# Fitting an antibody to a helix-turn-helix surface

A site that mixes charged side chains, exposed backbone and hydrophobic groups poses a chemical problem: a binder has to cover the oily parts while repaying the polar ones for the water they lose. Here that site lies across helices and loops of an HTH cro/C1-type domain-containing protein from Bdellovibrio, and the binder is an antibody Fv. Every structure and effect described comes from computer prediction, not from measurement.

Target sequence: MRITGASQLAEEVRKIRKEQGITSEKLGQYADLSRYAVLNFENQKSDIKLSTLLKILKLCNIEIYIKVKSK

Starting binder: VH: QVQLQQSAAELARPGASVKMSCKASGYTSKFDFIHWIKQRPGQGLEWIGYILLQNGFTEYNQKFRDKTTLTADKSSSTAYMQLSSLTSEDSAVYYCARESGTGFEFAYWGQGTLVTVSA VL: QAVVTQESALTTSPGETVTLTCRSSTGAVTEGHYPNWVQEKPDHLFTGLIGGTSNRNPGVPARFSGSLIGDKAALTITGAQTEDEAIYFCALSLSGTRVFGGGTKLTVL

Predicted complex (target, then binder):
Amino acid sequence: MRITGASQLAEEVRKIRKEQGITSEKLGQYADLSRYAVLNFENQKSDIKLSTLLKILKLCNIEIYIKVKSK
Amino acid sequence: QVQLQQSAAELARPGASVKMSCKASGYTSKFDFIHWIKQRPGQGLEWIGYILLQNGFTEYNQKFRDKTTLTADKSSSTAYMQLSSLTSEDSAVYYCARESGTGFEFAYWGQGTLVTVSA
Amino acid sequence: QAVVTQESALTTSPGETVTLTCRSSTGAVTEGHYPNWVQEKPDHLFTGLIGGTSNRNPGVPARFSGSLIGDKAALTITGAQTEDEAIYFCALSLSGTRVFGGGTKLTVL
């Protein structure tokens, strides 16, 4: 999937988290965030550190790739 | 009924490595963390780290980062811990512990694996 | 390095209420530190009693309760019994690291 912005990525993370049965509280526990911070990120009401985002992605078994556009 | 079965006691020489296992049975979820804990004789508990069984994600106590390697086999619900470059300081009982719900990380404990390092 | 501090020993009697505490060197203990209470009985028999401050493990007697009191996590045993004689550890999550206290030896006489 092509990532087009922060809101789209956050929505996809929430979808994948829920499909895996991971509650916002449990994700927060292991990502060092409150459940509110998780929900605020997923609804794009606040930013999180890049390092925290990468940890959330790994906990949810999500990989991201960088591709340089041709020409 | 959740059960954690740990591998048998290890006797090793200084400088060697040992690898122990912790098999989870009973209830298993898609998102299972196994924690590892060290107890030296007459001393308290030290948290080593955890592993997420489903994808192998790990976190370590910095004290143990160069001493320990955590791995997992999702298909057998088994977590492994390897101790390297053994010294007498590594002689201890090592426990695995499994969570039960959010915030309850040390709900269920294995019986422990005794590691004895002697010259 | 963060230190978690517990009473080294407490003595109580059958039927009495006793409270064990768990303090962090980093400041006040909150629910975000996910206090866990673990019981060690003879021959290294470990049982998780309380997690997430106050959540009781299934099968743990209701006389065990967890709370926050002031700046500390607390384990309260209401109506202590002789089989409650054990070592009790607390664990806190402090910036991603889990730290155990030194344990409290509870004697029930």

The prefixes H: and L: mark the binder's heavy and light chains, and residues without a prefix belong to the target. Numbering runs sequentially along each chain. Each trial modifies the incumbent, the best design so far, and is judged against it.

## Around Tyr30 and Leu59

Trial 1 puts aspartate in place of H:Tyr50, which rests against Tyr30, and tyrosine in place of H:Glu105, which contacts and hydrogen-bonds to Gln29 and Tyr30. Through these replacements the binder's predicted affinity falls, and the incumbent stays.

H:Asp50 hardly reaches Tyr30, while H:Tyr105 lies against Gln29 without the old hydrogen bonds. Poorer cover for the Tyr30 ring is a plausible cause, though either replacement could be responsible.

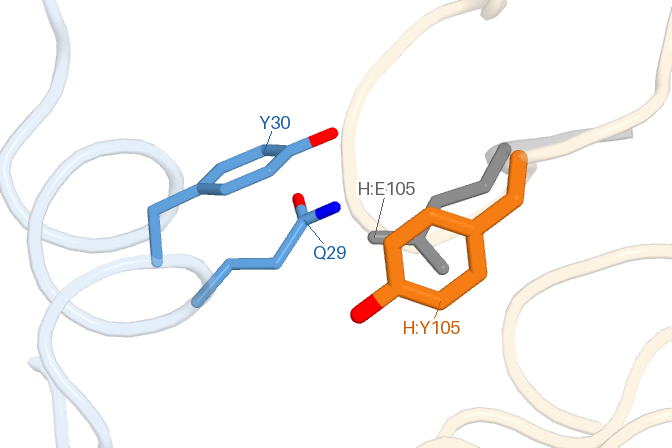
Tyrosine in place of H:Glu105 beside Gln29 and Tyr30, with the old side chain gray, the new one orange and the target's residues blue. Only one of the repeated predictions is pictured each time, with dashes for its possible hydrogen bonds; a bond that most other predictions lack is treated as absent in the text.

Trial 2 puts leucine in place of H:Asn55, which hydrogen-bonds to the Lys58 backbone and touches Asn61. If this replacement is made, the binder is expected to bind about equally well, so the incumbent is retained.

Leucine keeps the Asn61 contact and gives up the hydrogen bond, while L:Tyr34 gains a bond to the Gln29 backbone. The asparagine's bond may be worth little, as is common where water competes, or the gain elsewhere may offset it.

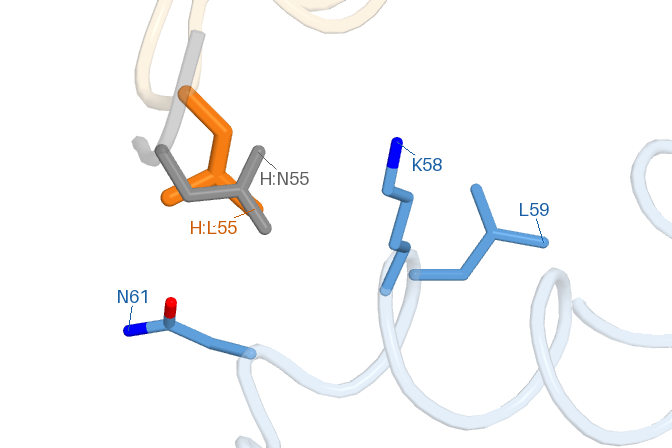
Leucine in place of H:Asn55, with Lys58, Leu59 and Asn61.

Trial 3 puts tyrosine in place of H:Phe33, which lies against Tyr30 and Leu59, and aspartate in place of L:Arg98, which only grazes Gln29 and Tyr30. The prediction for the pair, in summary: a large setback, and neither is kept.

The variant cannot be placed reliably on the target, so no contacts explain the result. A hydroxyl in a hydrophobic contact could be costly, as could a charge reversal beside the interface.

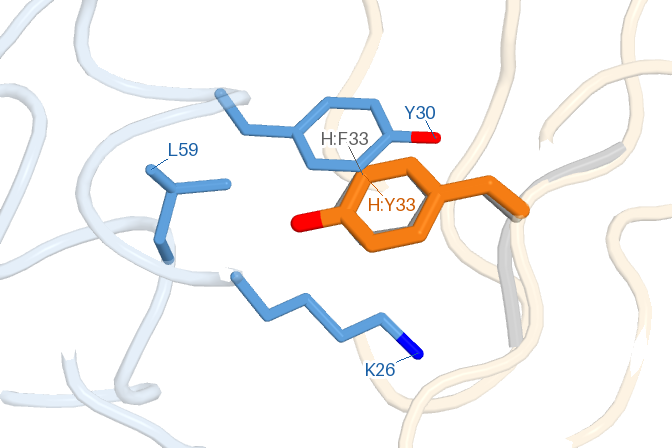
Tyrosine in place of H:Phe33, laid onto the earlier design's pose, with Lys26, Tyr30 and Leu59.

Trial 4 puts methionine in place of H:Glu99 and tyrosine in place of H:Glu105. The first glutamate forms a salt bridge with Lys26 and a hydrogen bond to Tyr30; the second bonds to Gln29 and Tyr30. Together the replacements appear to impair predicted binding severely, and both are dropped.

Again the bound arrangement is uncertain. Methionine cannot form a salt bridge, so leaving Lys26 without its partner is a reasonable suspicion, but the new tyrosine may contribute too.

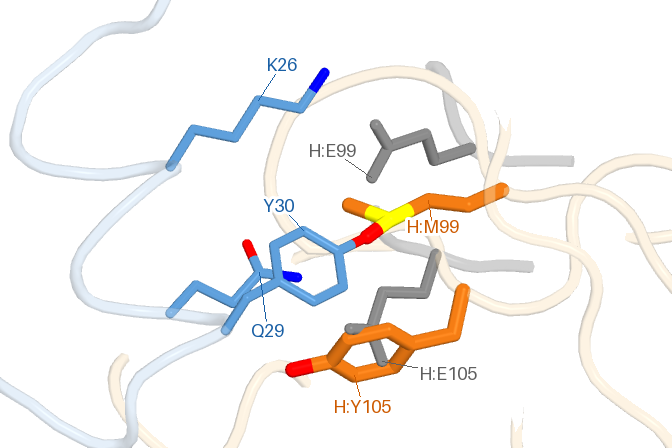
Tyrosine in place of H:Glu105 and methionine in place of H:Glu99, with Lys26, Gln29 and Tyr30.

## Gln29 and the surrounding contacts

Trial 5 puts proline in place of H:Glu105, the hydrogen-bonding partner of Gln29 and Tyr30, and asparagine in place of L:Ser93, which has no stable target contact. With the binder modified in this way, its computed affinity rises, and the variant becomes the incumbent.

H:Pro105 sits against Gln29, and both L:Asn93 and L:Tyr34 gain hydrogen bonds to that residue's backbone. H:Phe104 now meets Glu25. Compact packing and backbone recognition seem to outweigh the glutamate's lost bonds, although the credit cannot be divided between the replacements.

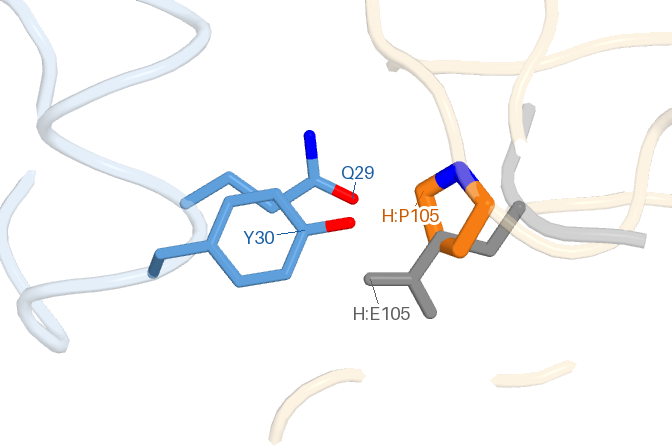
Proline in place of H:Glu105, with Gln29 and Tyr30.

Trial 6 puts isoleucine in place of both H:Phe104 and L:Tyr34. The phenylalanine touches Glu25; the tyrosine covers Glu25, Gly28 and Gln29 and hydrogen-bonds to the backbone of Gln29, Leu33 and Arg35. If both replacements are made, the binder is predicted to bind worse, so the incumbent stands.

H:Ile104 makes no lasting contact, and L:Ile34 touches only Gln29. L:Asn93 and L:Arg98 also lose their bonds to the Gln29 backbone. An isoleucine side chain cannot hydrogen-bond, and the loss of this light-chain network probably accounts for much of the decline.

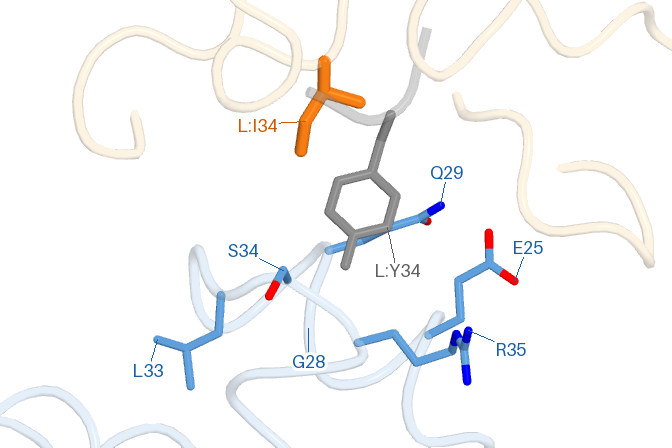
Isoleucine in place of L:Tyr34, with Glu25, Gly28, Gln29, Leu33, Ser34 and Arg35.

Trial 7 puts leucine in place of H:Phe104, which leans on Glu25, and phenylalanine in place of L:Asn55, which just brushes it. The computed result, in short: a neutral change, not carried forward.

Neither new side chain holds a target contact. H:Glu99 gains packing against Lys26 but loses its bond to Tyr30. The contact between H:Phe104 and Glu25 thus looks dispensable, which points toward L:Tyr34 as the more important loss in trial 6.

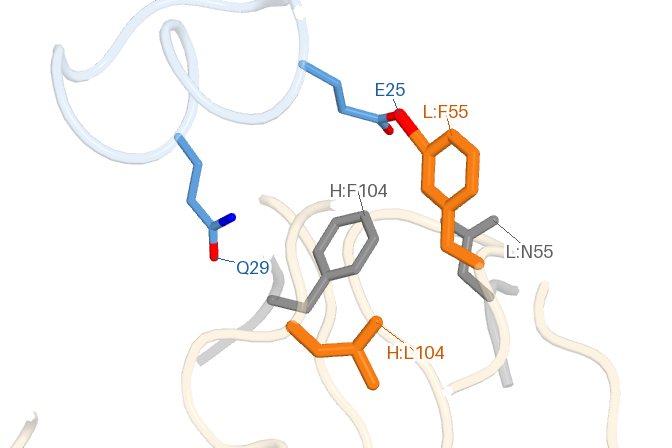
Leucine in place of H:Phe104 and phenylalanine in place of L:Asn55, with Glu25 and Gln29.

Trial 8 puts leucine in place of H:Phe57, which spans Lys55, Lys58 and Leu59, and aspartate in place of L:Arg98, which in this incumbent bonds to the Gln29 backbone and touches Tyr30. The pair appears to weaken modelled binding greatly and is discarded.

H:Leu57 keeps Lys58 and Leu59 but loses Lys55. L:Asp98 disengages from the target, and the backbone bond from L:Asn93 disappears too. This aspartate also featured in the large setback of trial 3, making the charge reversal a suspect, though neither trial isolates it.

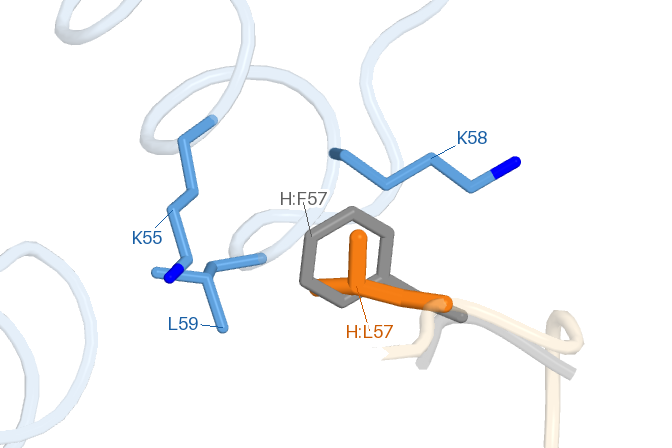
Leucine in place of H:Phe57, with Lys55, Lys58 and Leu59.

Trial 9 puts leucine in place of H:Phe104, the neighbour of Glu25, and histidine in place of L:Tyr34, which packs and hydrogen-bonds along the stretch from Glu25 to Arg35. Through these replacements predicted affinity holds roughly steady, and the incumbent remains.

The leucine again makes no stable contact. H:Glu99 gains packing against Lys26, and L:Asn93 a bond to Gln29. L:His34 lies against Gly28 and Gln29 and bonds to Glu25 and the backbone of Gly28 and Leu33. Unlike isoleucine, histidine offers a flat ring with polar atoms, which may be what this position needs.

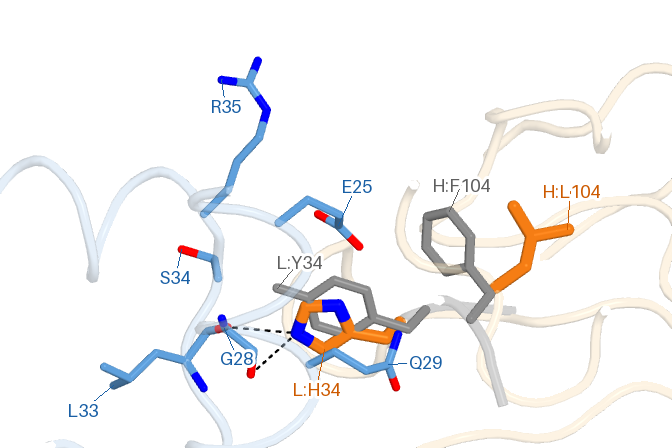
Histidine in place of L:Tyr34 and leucine in place of H:Phe104, with Glu25, Gly28, Gln29, Leu33, Ser34 and Arg35.

## The helix face from Lys26 to Tyr30

Trial 10 puts aspartate in place of H:Gly103, whose backbone bonds to Gln29, and proline in place of L:Ser95, which scarcely meets Asp32. If these replacements are made, the binder is expected to bind about as well as before, and neither is adopted.

H:Asp103 keeps the backbone bond, adds a hydrogen bond to Thr23 and touches Lys26, while L:Pro95 stays marginal. However, H:Glu99 loses its bond to Tyr30 and H:Pro105 its contact with Gln29. The gains and losses may simply cancel.

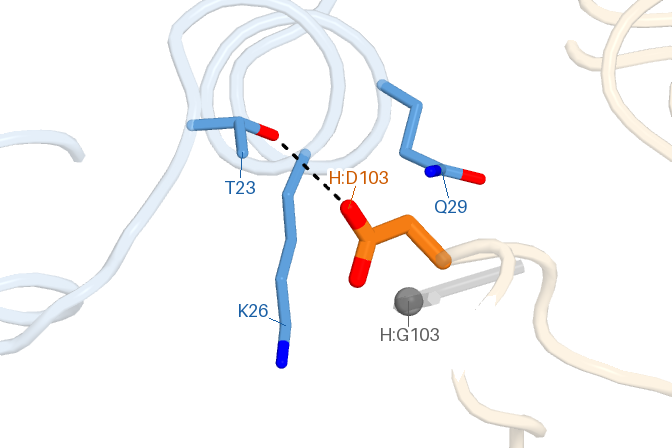
Aspartate in place of H:Gly103, with Thr23, Lys26 and Gln29.

Trial 11 puts tryptophan in place of H:Tyr50, which rests against Tyr30, and serine in place of H:Gly103, with its backbone bond to Gln29. The prediction, in summary: an improvement, and this variant becomes the incumbent.

H:Trp50 still meets Tyr30, whereas H:Ser103 only skims Gln29. No new contact explains the gain. The larger indole ring may cover Tyr30 better, consistent with the decline when aspartate was tried there, but serine could also help by restraining its loop.

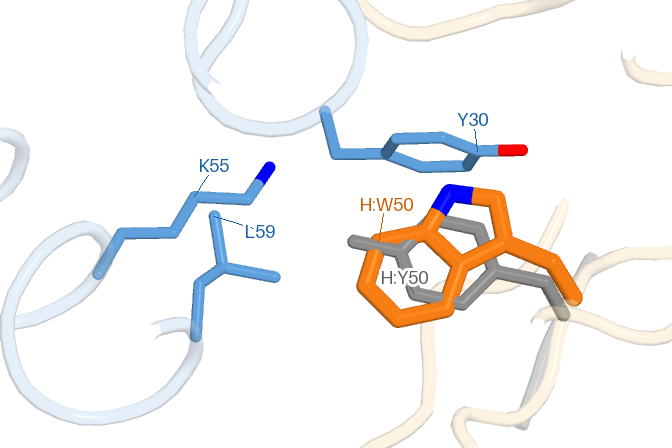
Tryptophan in place of H:Tyr50, with Tyr30, Lys55 and Leu59.

Trial 12 puts aspartate in place of H:Glu99, whose contact in this incumbent is the salt bridge to Lys26. The replacement appears to improve predicted binding and joins the incumbent.

H:Asp99 keeps the salt bridge, hydrogen-bonds to Tyr30 and nestles against both residues. H:Trp50 now reaches Leu59, and the backbone of H:Ser103 bonds to Lys26 as that of H:Phe31 lets go. Here the credit belongs to a single replacement. With the same charge and one methylene fewer, aspartate probably positions its carboxylate better for both partners.

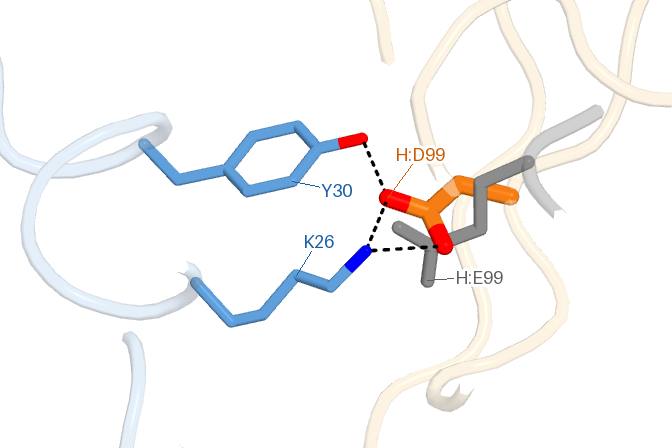
Aspartate in place of H:Glu99, with Lys26 and Tyr30.

## Leu59 and the Asn61 edge

Trial 13 puts tyrosine in place of H:Asn55, which bonds to Asn61 and the Lys58 backbone, and phenylalanine in place of H:Pro105, which touches Gln29 and Tyr30. With the binder so modified, its computed affinity falls sharply, and the incumbent stays.

H:Tyr55 touches Asn61 without the hydrogen bonds. H:Phe105 keeps the proline's partners, and L:Arg98 gains contact with Tyr30. Meanwhile H:Leu52 parts from Leu59, H:Gln54 from Asn61 and H:Phe57 from Lys55. Added bulk at either position may push this heavy-chain loop away from the target.

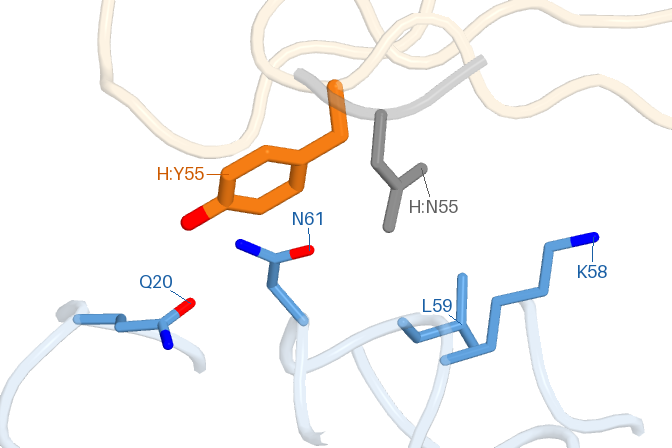
Tyrosine in place of H:Asn55, with Gln20, Lys58, Leu59 and Asn61.

Trial 14 puts tryptophan in place of H:Asn55, the partner of Asn61 and the Lys58 backbone. If this replacement is made, the binder is predicted to bind worse, so it is set aside.

H:Trp55 touches Asn61 but loses the hydrogen bonds, and H:Leu52 and H:Gln54 again lose their contacts. Because leucine gave up the Lys58 bond without evident cost in an earlier design, disturbance of the neighbours by a large ring is the likelier explanation.

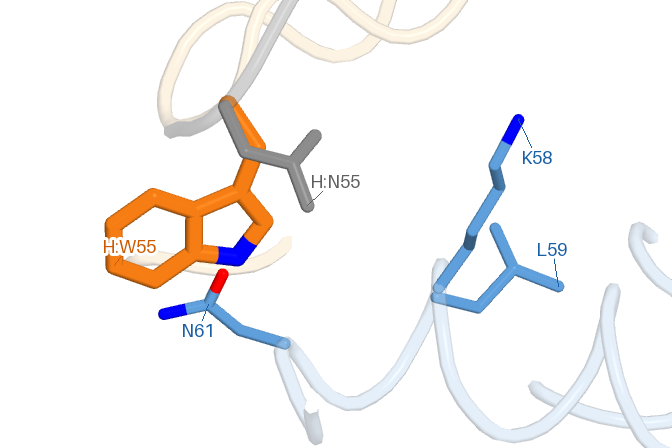
Tryptophan in place of H:Asn55, with Lys58, Leu59 and Asn61.

Trial 15 puts tryptophan in place of both H:Phe33, which lies against Tyr30 and Leu59, and L:Asn36, which grazes Gln29. The pair appears to impair modelled binding and is not kept.

H:Trp33 retains the same partners, and L:Trp36 only brushes Gln29 and Tyr30. H:Phe31 trades Lys26 and Leu59 for Gln20 and Cys60, H:Pro105 loses Gln29, and the backbones of H:Gly101 and Thr23 form a hydrogen bond. The larger rings seem to shift an established fit, though their separate effects are unknown.

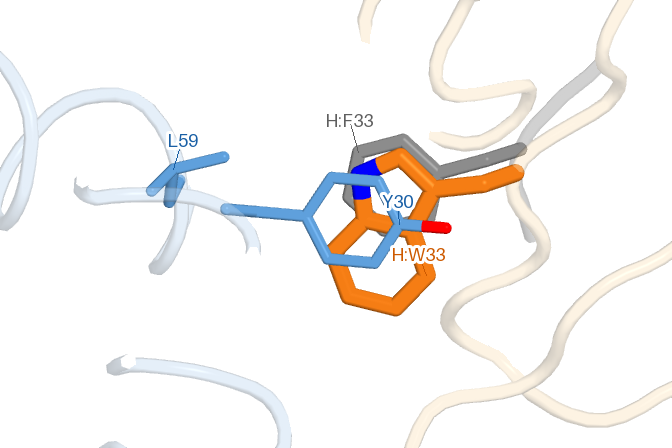
Tryptophan in place of H:Phe33, with Tyr30 and Leu59.

## The whole interface

The best design is the incumbent from trial 12, predicted to bind far better than the start and with a confidently modelled interface. It carries H:Pro105 and L:Asn93 from trial 5, H:Trp50 and H:Ser103 from trial 11, and H:Asp99.

Final binder: VH: QVQLQQSAAELARPGASVKMSCKASGYTSKFDFIHWIKQRPGQGLEWIGWILLQNGFTEYNQKFRDKTTLTADKSSSTAYMQLSSLTSEDSAVYYCARDSGTSFPFAYWGQGTLVTVSA VL: QAVVTQESALTTSPGETVTLTCRSSTGAVTEGHYPNWVQEKPDHLFTGLIGGTSNRNPGVPARFSGSLIGDKAALTITGAQTEDEAIYFCALNLSGTRVFGGGTKLTVL

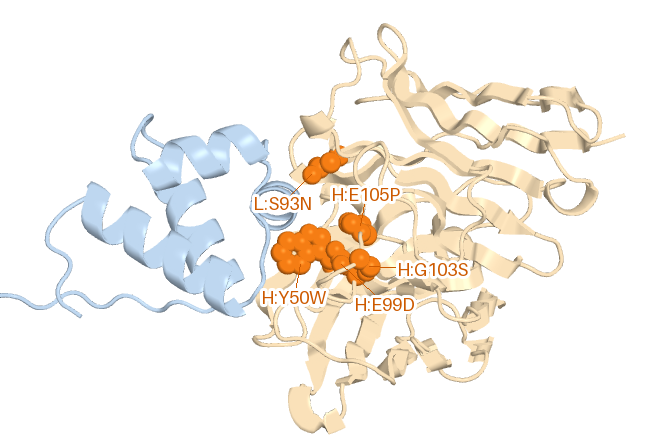
The final complex, with the target pale blue, the binder pale orange and the side chains that differ from the start shown as orange spheres.

The predictions favor an aromatic cover over Tyr30 and Leu59, supplied by H:Phe31, H:Phe33, H:Trp50 and H:Phe57, with polar partners set into it. The clearest preference is for a short acid, H:Asp99, serving both Lys26 and Tyr30. H:His35 also bonds to Tyr30, and H:Glu59 pairs with Lys55 despite lying near the like-charged Asp32, but neither binder position is tested.

Around Gln29, they favor compact H:Pro105 together with side chains that hydrogen-bond to the target's backbone: L:Asn93, L:Arg98 and a polar ring, either L:Tyr34 or L:His34. At the Asn61 edge, they favor a modest side chain such as H:Asn55 over a large aromatic one.

The other cautions rest on paired replacements and are less certain. The predictions argue against removing the acid facing Lys26, reversing the charge of L:Arg98, swapping L:Tyr34 for an aliphatic residue, putting a small acid in place of H:Trp50, enlarging H:Phe33, or fitting an aromatic ring where H:Pro105 sits.